# Designing a minibinder for arsenate reductase ArsC

The target is arsenate reductase ArsC from a Chloroflexota bacterium.

Target sequence: MPSEPAVPNPIRVLFVCTGNSARSIMAETLLRQRGGPAFEAHSAGTDPRGINPLTLRVLAEAGLPAEGLRSKFVAEFLNEPWDYVVTVCDRARNACPVFPGSHASLHWGYEDPAEAVGTKAERLAVFRRVLTQISERIGLFVPVAQRAAAERMAAGHAAAGS

Starting binder: MIERFRRFAFRPLFSLIDREVDPRYVRDFEKELRRILRRAGRKNRRRPVDISERKVRRAFKAAKNNSEREFVILEFLNELEEFLRRQ

Predicted complex (target, then binder):
Amino acid sequence: MPSEPAVPNPIRVLFVCTGNSARSIMAETLLRQRGGPAFEAHSAGTDPRGINPLTLRVLAEAGLPAEGLRSKFVAEFLNEPWDYVVTVCDRARNACPVFPGSHASLHWGYEDPAEAVGTKAERLAVFRRVLTQISERIGLFVPVAQRAAAERMAAGHAAAGS
Amino acid sequence: MIERFRRFAFRPLFSLIDREVDPRYVRDFEKELRRILRRAGRKNRRRPVDISERKVRRAFKAAKNNSEREFVILEFLNELEEFLRRQ
Repeated sequence: MPSEPAVPNPIRVLFVCTGNSARSIMAETLLRQRGGPAFEAHSAGTDPRGINPLTLRVLAEAGLPAEGLRSKFVAEFLNEPWDYVVTVCDRARNACPVFPGSHASLHWGYEDPAEAVGTKAERLAVFRRVLTQISERIGLFVPVAQRAAAERMAAGHAAAGS
Repeated sequence: MIERFRRFAFRPLFSLIDREVDPRYVRDFEKELRRILRRAGRKNRRRPVDISERKVRRAFKAAKNNSEREFVILEFLNELEEFLRRQ
């Protein structure tokens, strides 16, 4: 039996960074939680390196599910339609392949929490700060993306009726 | 900080935003703008912003609907945050 999506025409968002180990993983999980079934969130890396354990730690602390998360190559997603492709670090912005089709390309630059120095507690605090920054931006993104989807549907109905 | 932004270099853009964008989204936008400027610290607050108000305002005026206008100002926030982070 094929698996069917629970919500028709979800808004498909791909978050891209270099390693797909921290920032893009955080963004995927946050959008899935904040956007619910209206969104289909994924993440990928231009040079995937596995998920950083501190990423998993801060997700758990925030009550965000980590089941099924994995570090993935951006090439896996090139043959799929996207509504948004979002780069979350400067290196990925330059290295991200051109996605075919109609989509919005966005850039949300964040510090790399894996480069933080200090005790484990100090490094974890940087991961928490980055998670908060991404969460705040997701809060602005979700209603804009939902409104854009509603406007596309209204425009499609008008075109079909003429 | 935010008053300087609104009053001087970016006044024409903010006038358009206040008139044409959903007030709830403007409230969320301004909250985030305050956070970005607060995080920038004292040294960055006096730096000339390397973002053209005229270019952003032209993109805002060219937008065809409310979601495009909101994306223009979201992208402005992204550019501002990147500028301040790189300093």

All structures and binding changes here are computational predictions, not observations.

## Mutant 1

Problem: The binder's Glu53 has no steady target contact. Does predicted binding survive Glu53 to Val intact?

Solution: No, it weakens, and the mutant cannot be placed reliably. The contacts do not explain why. The starting design remains the incumbent.

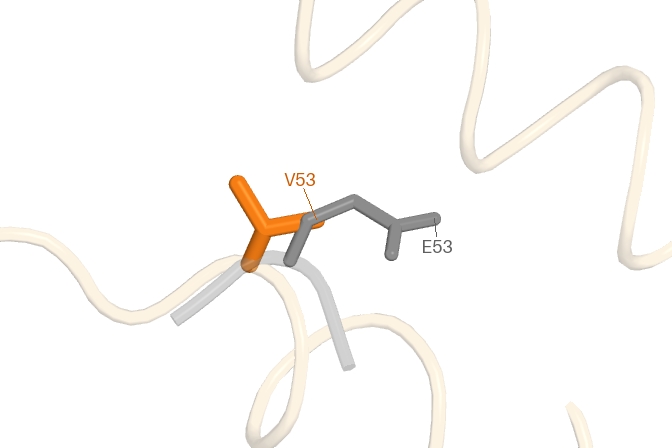
Glu53 to Val is overlaid on the earlier pose, old side chain gray and new orange, with no target residues (blue in close-ups) near enough to draw. In every panel, a dashed line is a polar contact in that particular model; some don't hold up in repeat predictions, and the text doesn't count them.

## Mutant 2

Problem: The binder's Asn66 grazes target Glu151. For predicted binding, is Asn66 to Met an upgrade or a downgrade?

Solution: An upgrade, and the new incumbent. Met66 lies against target Arg147, probably because its long, nonpolar side chain suits arginine's hydrocarbon stem.

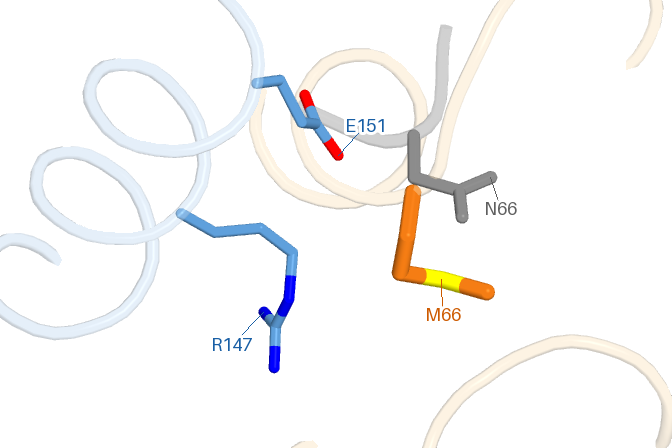
Asn66 to Met is shown with target Arg147 and Glu151.

## Mutant 3

Problem: Binder Phe29 brushes target Leu140, Met66 meets Arg147, and Glu70 and Glu81 form salt bridges with target Arg147 and Arg137. Should I prioritize Phe29 to Ile, Met66 to Asn, Glu70 to Asp and Glu81 to Phe together?

Solution: No, predicted binding falls sharply, with no dependable pose. Undoing Met66 while shortening one acid and removing another plausibly loosens the hold on both arginines.

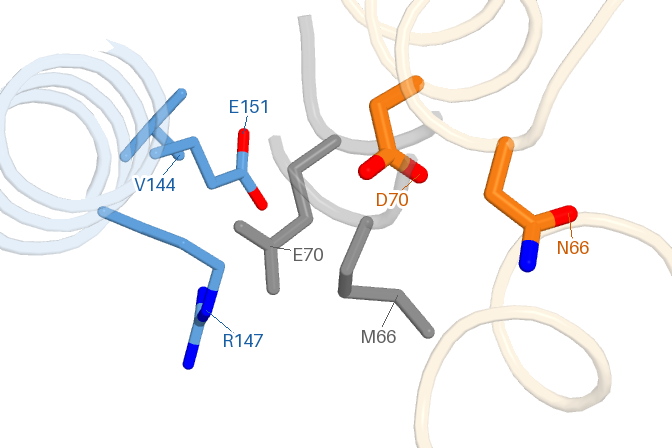
Glu70 to Asp and Met66 to Asn are overlaid on the earlier pose near target Val144, Arg147 and Glu151.

## Mutant 4

Problem: Binder Asp28 and Glu32 touch target Leu140, the former only lightly. Glu32 also pairs with target Arg137 but sits near the like-charged Glu136. Does modelled binding survive Asp28 to Tyr and Glu32 to Asp intact?

Solution: No, it weakens, and the pose is uncertain. Asp32 may keep the repulsion while losing reach, though Tyr28 could also be responsible.

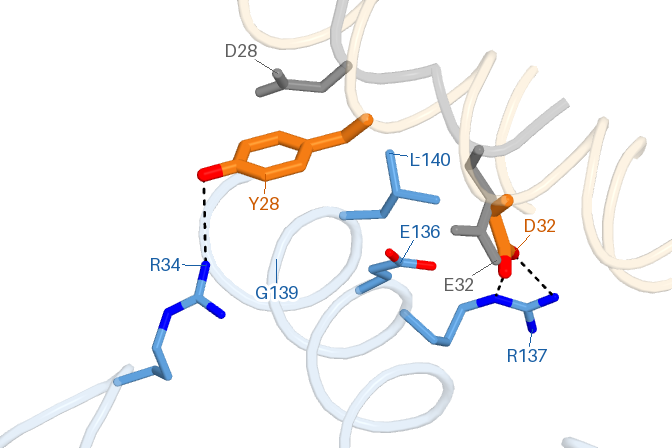
Glu32 to Asp and Asp28 to Tyr appear with target Glu136, Arg137 and Leu140.

## Mutant 5

Problem: Binder Arg35 and Glu70 form salt bridges with target Glu136 and Arg147, respectively. Is Arg35 to Tyr with Glu70 to Arg a predicted upgrade or downgrade?

Solution: A large downgrade, without a trustworthy pose. Neither charge pair can persist, and Arg70 would probably repel target Arg147.

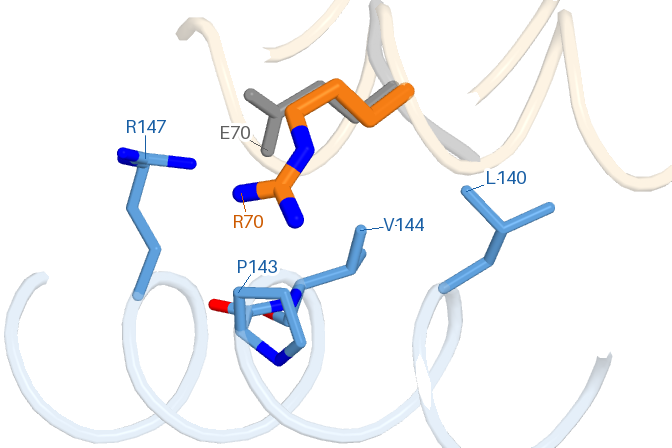
Glu70 to Arg is overlaid on the earlier pose beside target Val144 and Arg147.

## Mutant 6

Problem: Binder Glu32 lies between target Glu136 and Arg137, and binder Asn78 hydrogen-bonds to that arginine. Should I prioritize Glu32 to Gln with Asn78 to Ala?

Solution: Yes, predicted binding rises, making this the incumbent. Gln32 hydrogen-bonds to the target's Glu136 backbone and still touches Leu140, while Ala78 skims target His107, Trp108 and Arg137. Binder Glu75 now reaches target Leu106, and binder Arg86 pairs with target Asp90. Relieved repulsion and a closer fit may both contribute.

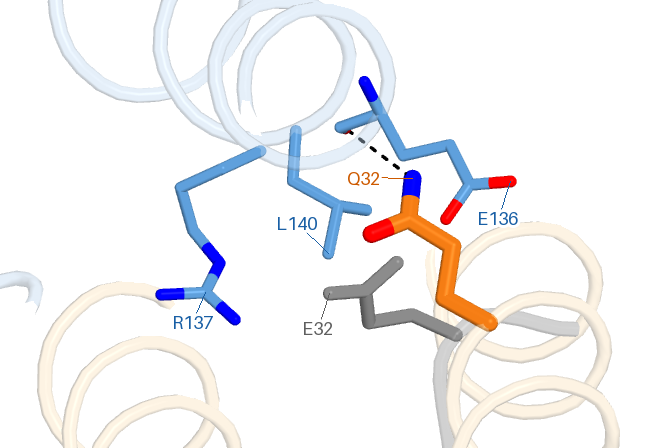
Glu32 to Gln is shown with target Glu136, Arg137 and Leu140.

## Mutant 7

Problem: Binder Leu74 nestles among target Trp108, Arg137, Leu140 and Phe141, while binder Glu75 touches target Leu106. Does predicted binding survive Leu74 to Ile and Glu75 to Gln intact?

Solution: Yes, and it improves, so both swaps join the incumbent. Ile74 meets target Trp108, Leu140 and Val144. Gln75 adds hydrogen bonds to target Trp108 and the His107 backbone, and binder Ala78 settles against Trp108. Together the swaps seem to seat this helix better on the target's strand.

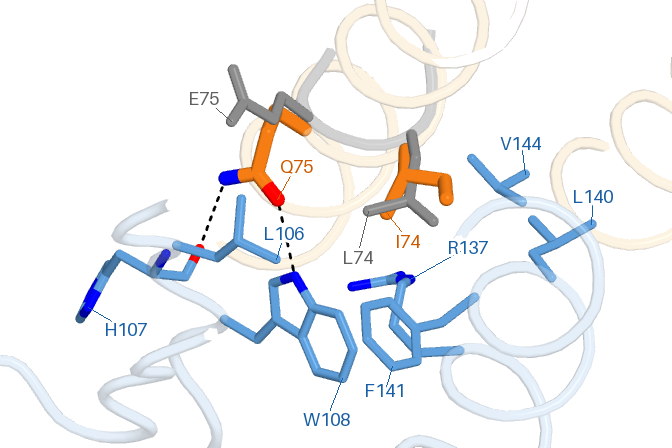
Leu74 to Ile and Glu75 to Gln appear with target Leu106, His107, Trp108, Leu140 and Val144.

## Mutant 8

Problem: Binder Tyr25 rests against target Leu140 and Val144. Is Tyr25 to Phe a predicted upgrade or downgrade?

Solution: Neither; it is a sideways move, and the incumbent stays. Phe25 keeps both contacts, suggesting that the hydroxyl is dispensable.

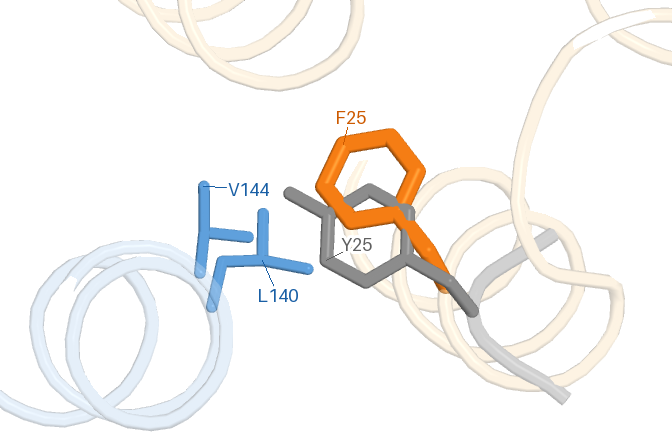
Tyr25 to Phe is shown with target Leu140 and Val144.

## Mutant 9

Problem: Binder Met66 leans on target Arg147, and binder Gln75 engages target Leu106, His107 and Trp108. Should I prioritize Met66 to Lys with Gln75 to Glu?

Solution: No, expected binding falls steeply. Lys66 brings positive charge beside target Arg147, a likely penalty. Glu75 loses the His107 backbone bond, and binder Gln32 loses a hydrogen bond to target Arg137.

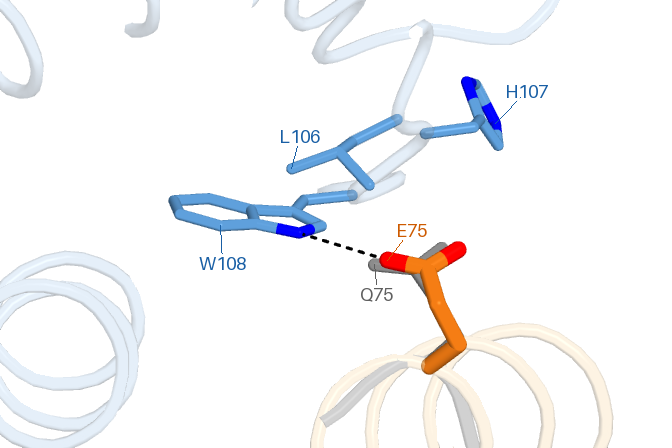
Gln75 to Glu is shown with target Leu106, His107 and Trp108.

## Mutant 10

Problem: Binder Met66 and Ile74 touch the target, whereas Phe76 and Phe83 make no lasting contact. Does computed binding survive Met66 to Asn, Ile74 to Leu, Phe76 to Tyr and Phe83 to Val intact?

Solution: No, it weakens greatly. Asn66 only grazes target Arg147 and Glu151, and Leu74 gives up target Trp108 and Val144 for Arg137 and Phe141. These reversals may explain the drop, though the other swaps could disturb the binder's fold.

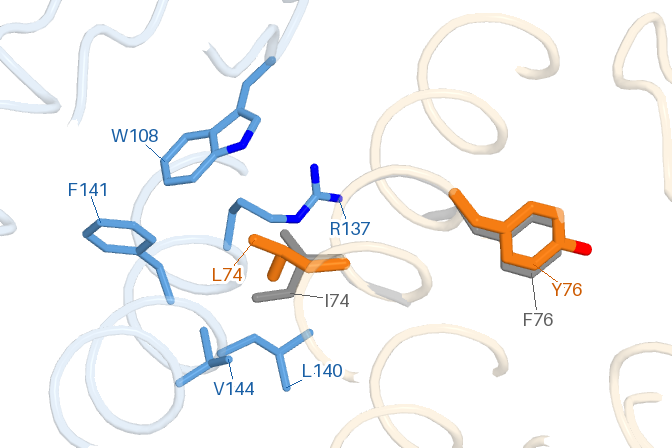
Ile74 to Leu and Phe76 to Tyr appear with target Trp108, Arg137, Leu140, Phe141 and Val144.

## Mutant 11

Problem: Binder Glu81 pairs with target Arg137, and binder Arg85 lies along target Tyr110 and Glu111. Is Glu81 to Asp with Arg85 to His a predicted upgrade or downgrade?

Solution: A large downgrade. Asp81 keeps the salt bridge and His85 adds a bond to the target's Glu111 backbone, but binder Gln75 lets go of target Leu106 and Trp108. The shorter side chains may pull the helix out of position.

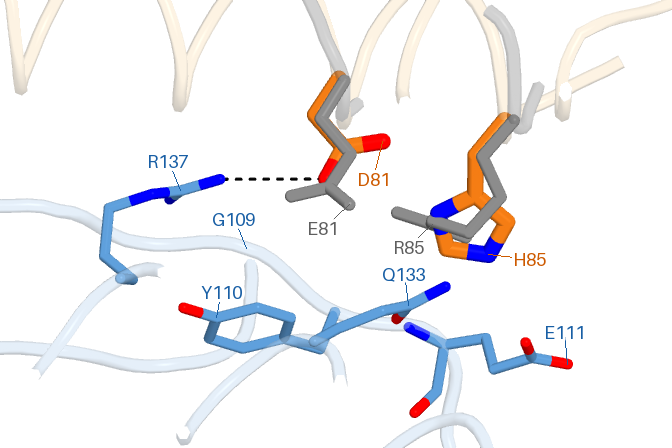
Arg85 to His and Glu81 to Asp appear with target Tyr110, Glu111 and Arg137.

## Mutant 12

Problem: Binder Glu70 pairs with target Arg147, and binder Phe71 sits among target Tyr84, Phe141, Val144 and Ala145. Should I prioritize Glu70 to Asp with Phe71 to Tyr?

Solution: No, predicted binding drops sharply, and no convincing pose emerges. Asp70 may reach poorly, and the hydroxyl of Tyr71 may not suit a largely nonpolar pocket.

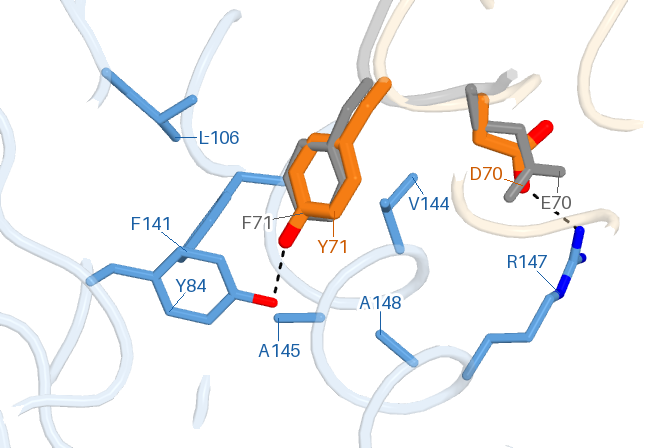
Phe71 to Tyr and Glu70 to Asp appear with target Tyr84, Phe141, Val144 and Arg147.

## Mutant 13

Problem: Binder Arg35 pairs with target Glu136, and binder Ala78 abuts target Trp108. Does modelled binding survive Arg35 to Met and Ala78 to Leu intact?

Solution: No, it weakens greatly. Met35 touches target Glu136 but cannot form a salt bridge. Leu78 adds contacts with target Tyr110 and Arg137, yet binder Ile74 and Gln75 both lose Trp108, suggesting that the extra bulk wedges them away.

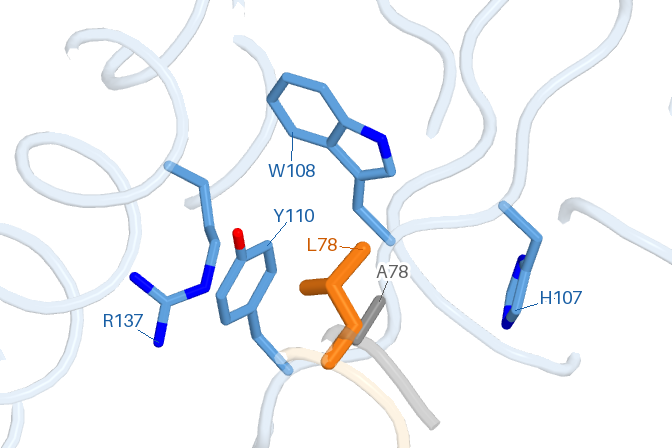
Ala78 to Leu is shown with target Trp108, Tyr110 and Arg137.

## Mutant 14

Problem: Binder Tyr25 and Ile74 cover target Leu140 and Val144, Met66 meets target Arg147, and Glu82 lies near target Asp90. Is combining Tyr25 to Thr, Met66 to Asp, Ile74 to Phe and Glu82 to Thr a predicted upgrade or downgrade?

Solution: A large downgrade, with the pose left in doubt. Lost nonpolar contact at binder positions 25 and 66, or crowding by Phe74, could be responsible.

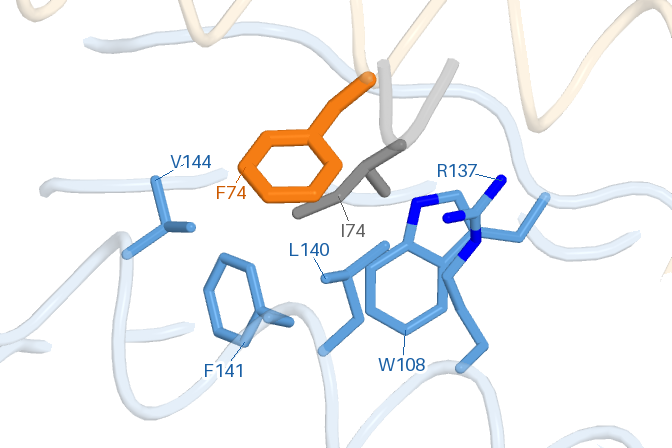
Ile74 to Phe is shown with target Trp108, Leu140 and Val144.

## Mutant 15

Problem: Binder Tyr25 touches target Leu140 and Val144, Asp28 skims Leu140, Ala40 has no steady contact, and Gln75 bonds to the target's strand. Should I prioritize Tyr25 to Phe, Asp28 to Arg, Ala40 to Pro and Gln75 to Glu together?

Solution: There is no particular reason to; predicted binding is about unchanged, and the incumbent stays. Phe25 and Glu75 preserve their contacts, and Arg28 rests on target Leu140, perhaps offsetting polar bonds lost by binder Gln32 and Arg39. Tolerance of Glu75 here makes Lys66 the likelier culprit in mutant 9.

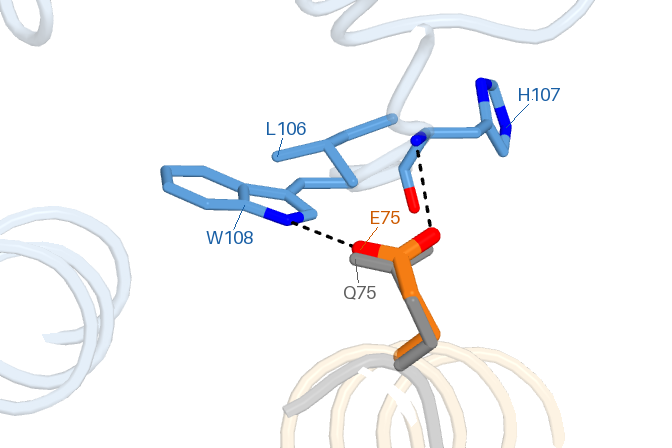
Gln75 to Glu appears beside target Leu106, His107 and Trp108.

## Mutant 16

Problem: Binder Gln32 hydrogen-bonds to target Glu136 and Arg137. Binder Ser67 tucks against target Arg147 and Ala148 and bonds to Glu151. Does predicted binding survive Gln32 to Trp and Ser67 to Tyr intact?

Solution: No, it weakens greatly, with no reliable placement. Large rings probably crowd these sites and disrupt their hydrogen bonds.

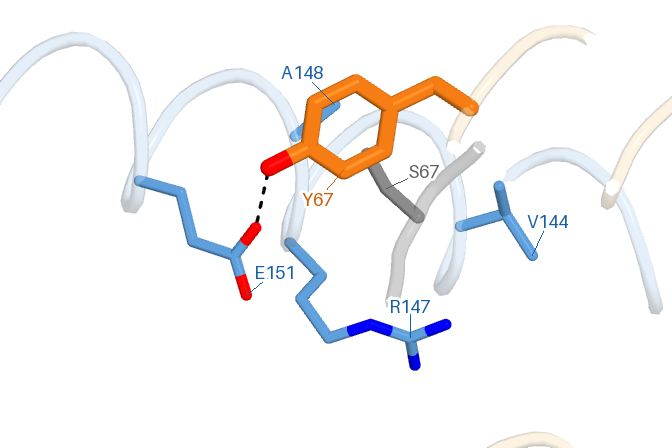
Ser67 to Tyr is shown with target Arg147, Ala148 and Glu151.

## Mutant 17

Problem: Binder Tyr25 and Phe29 touch target Leu140, the latter lightly. Binder Glu70 pairs with target Arg147, and binder Arg85 meets target Tyr110 and Glu111. Is combining Tyr25 to Phe, Phe29 to Ile, Glu70 to Gln and Arg85 to Met a predicted upgrade or downgrade?

Solution: An upgrade, and all four enter the incumbent. Gln70 hydrogen-bonds to target Arg147, suggesting that reach matters more than charge. Phe25 retains target Val144, Ile29 still skims Leu140, and Met85 brushes Arg129 and Gln133. Binder Arg39 and Glu81 gain contacts with target Gln133, possibly outweighing Gln75's loss of target Leu106 and Trp108. No single swap can be credited.

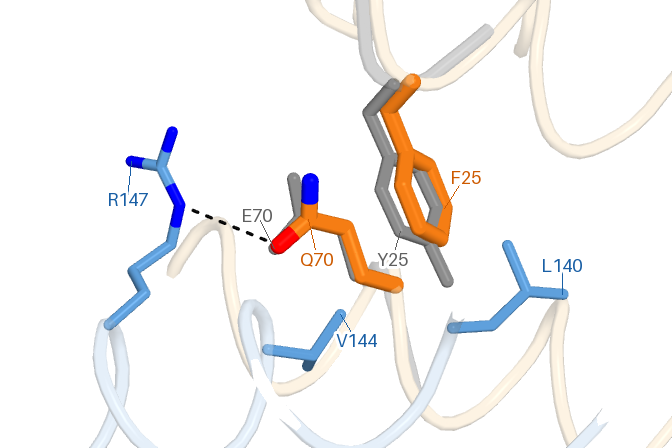
Glu70 to Gln and Tyr25 to Phe appear with target Leu140, Val144 and Arg147.

## Mutant 18

Problem: Binder Asp28 grazes target Leu140, and Asn65, in a binder loop, touches target Glu151. Should I prioritize Asp28 to Val with Asn65 to Leu?

Solution: No, predicted binding falls sharply, and the pose is unresolved. Leucine may suit the loop and its charged neighbor poorly, but the swaps' effects cannot be separated.

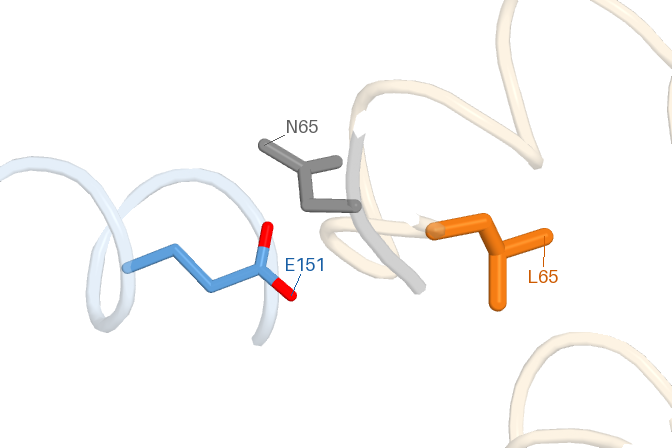
Asn65 to Leu is overlaid on the earlier pose near target Glu151.

## What the target wants

Mutant 17 is the best overall, predicted to bind far better than the start. It carries the swaps from mutants 2, 6, 7 and 17.

Final binder: MIERFRRFAFRPLFSLIDREVDPRFVRDIEKQLRRILRRAGRKNRRRPVDISERKVRRAFKAAKNMSERQFVIIQFLAELEEFLMRQ

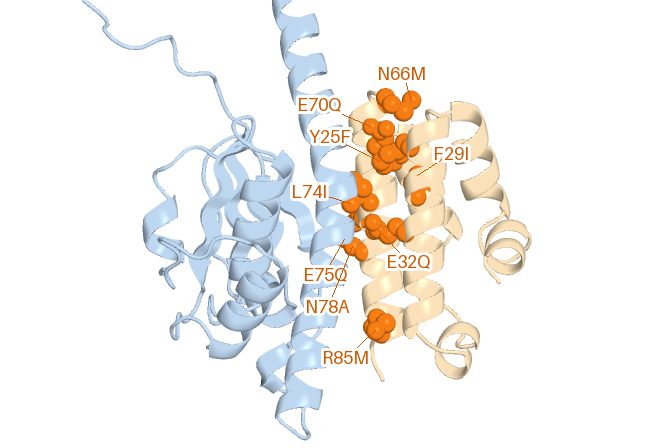
The final complex shows the target in pale blue, the binder in pale orange and the changed side chains as orange spheres.

The predictions favor a nonpolar center, with binder Phe71, Ile74 and an aromatic ring at position 25 covering the target patch around Leu140, Phe141 and Val144. They favor small residues where the fit appears close: binder Ser67 by target Ala148 and Glu151, and binder Ala78 by target Trp108.

Around this center, they favor binder Met66 and Gln70 against target Arg147, and Gln75 at the target's His107 backbone, though Glu75 can be tolerated. The target's Glu136 and Arg137 are best met by neutral Gln32, positive Arg35 and Arg39, and negative Glu81 on the binder.

Mostly on the evidence of combined swaps, the predictions argue against positive charge facing target Arg147, shortening binder positions 32, 70 or 81 to Asp, and adding bulk at binder positions 32, 67, 71, 74 or 78.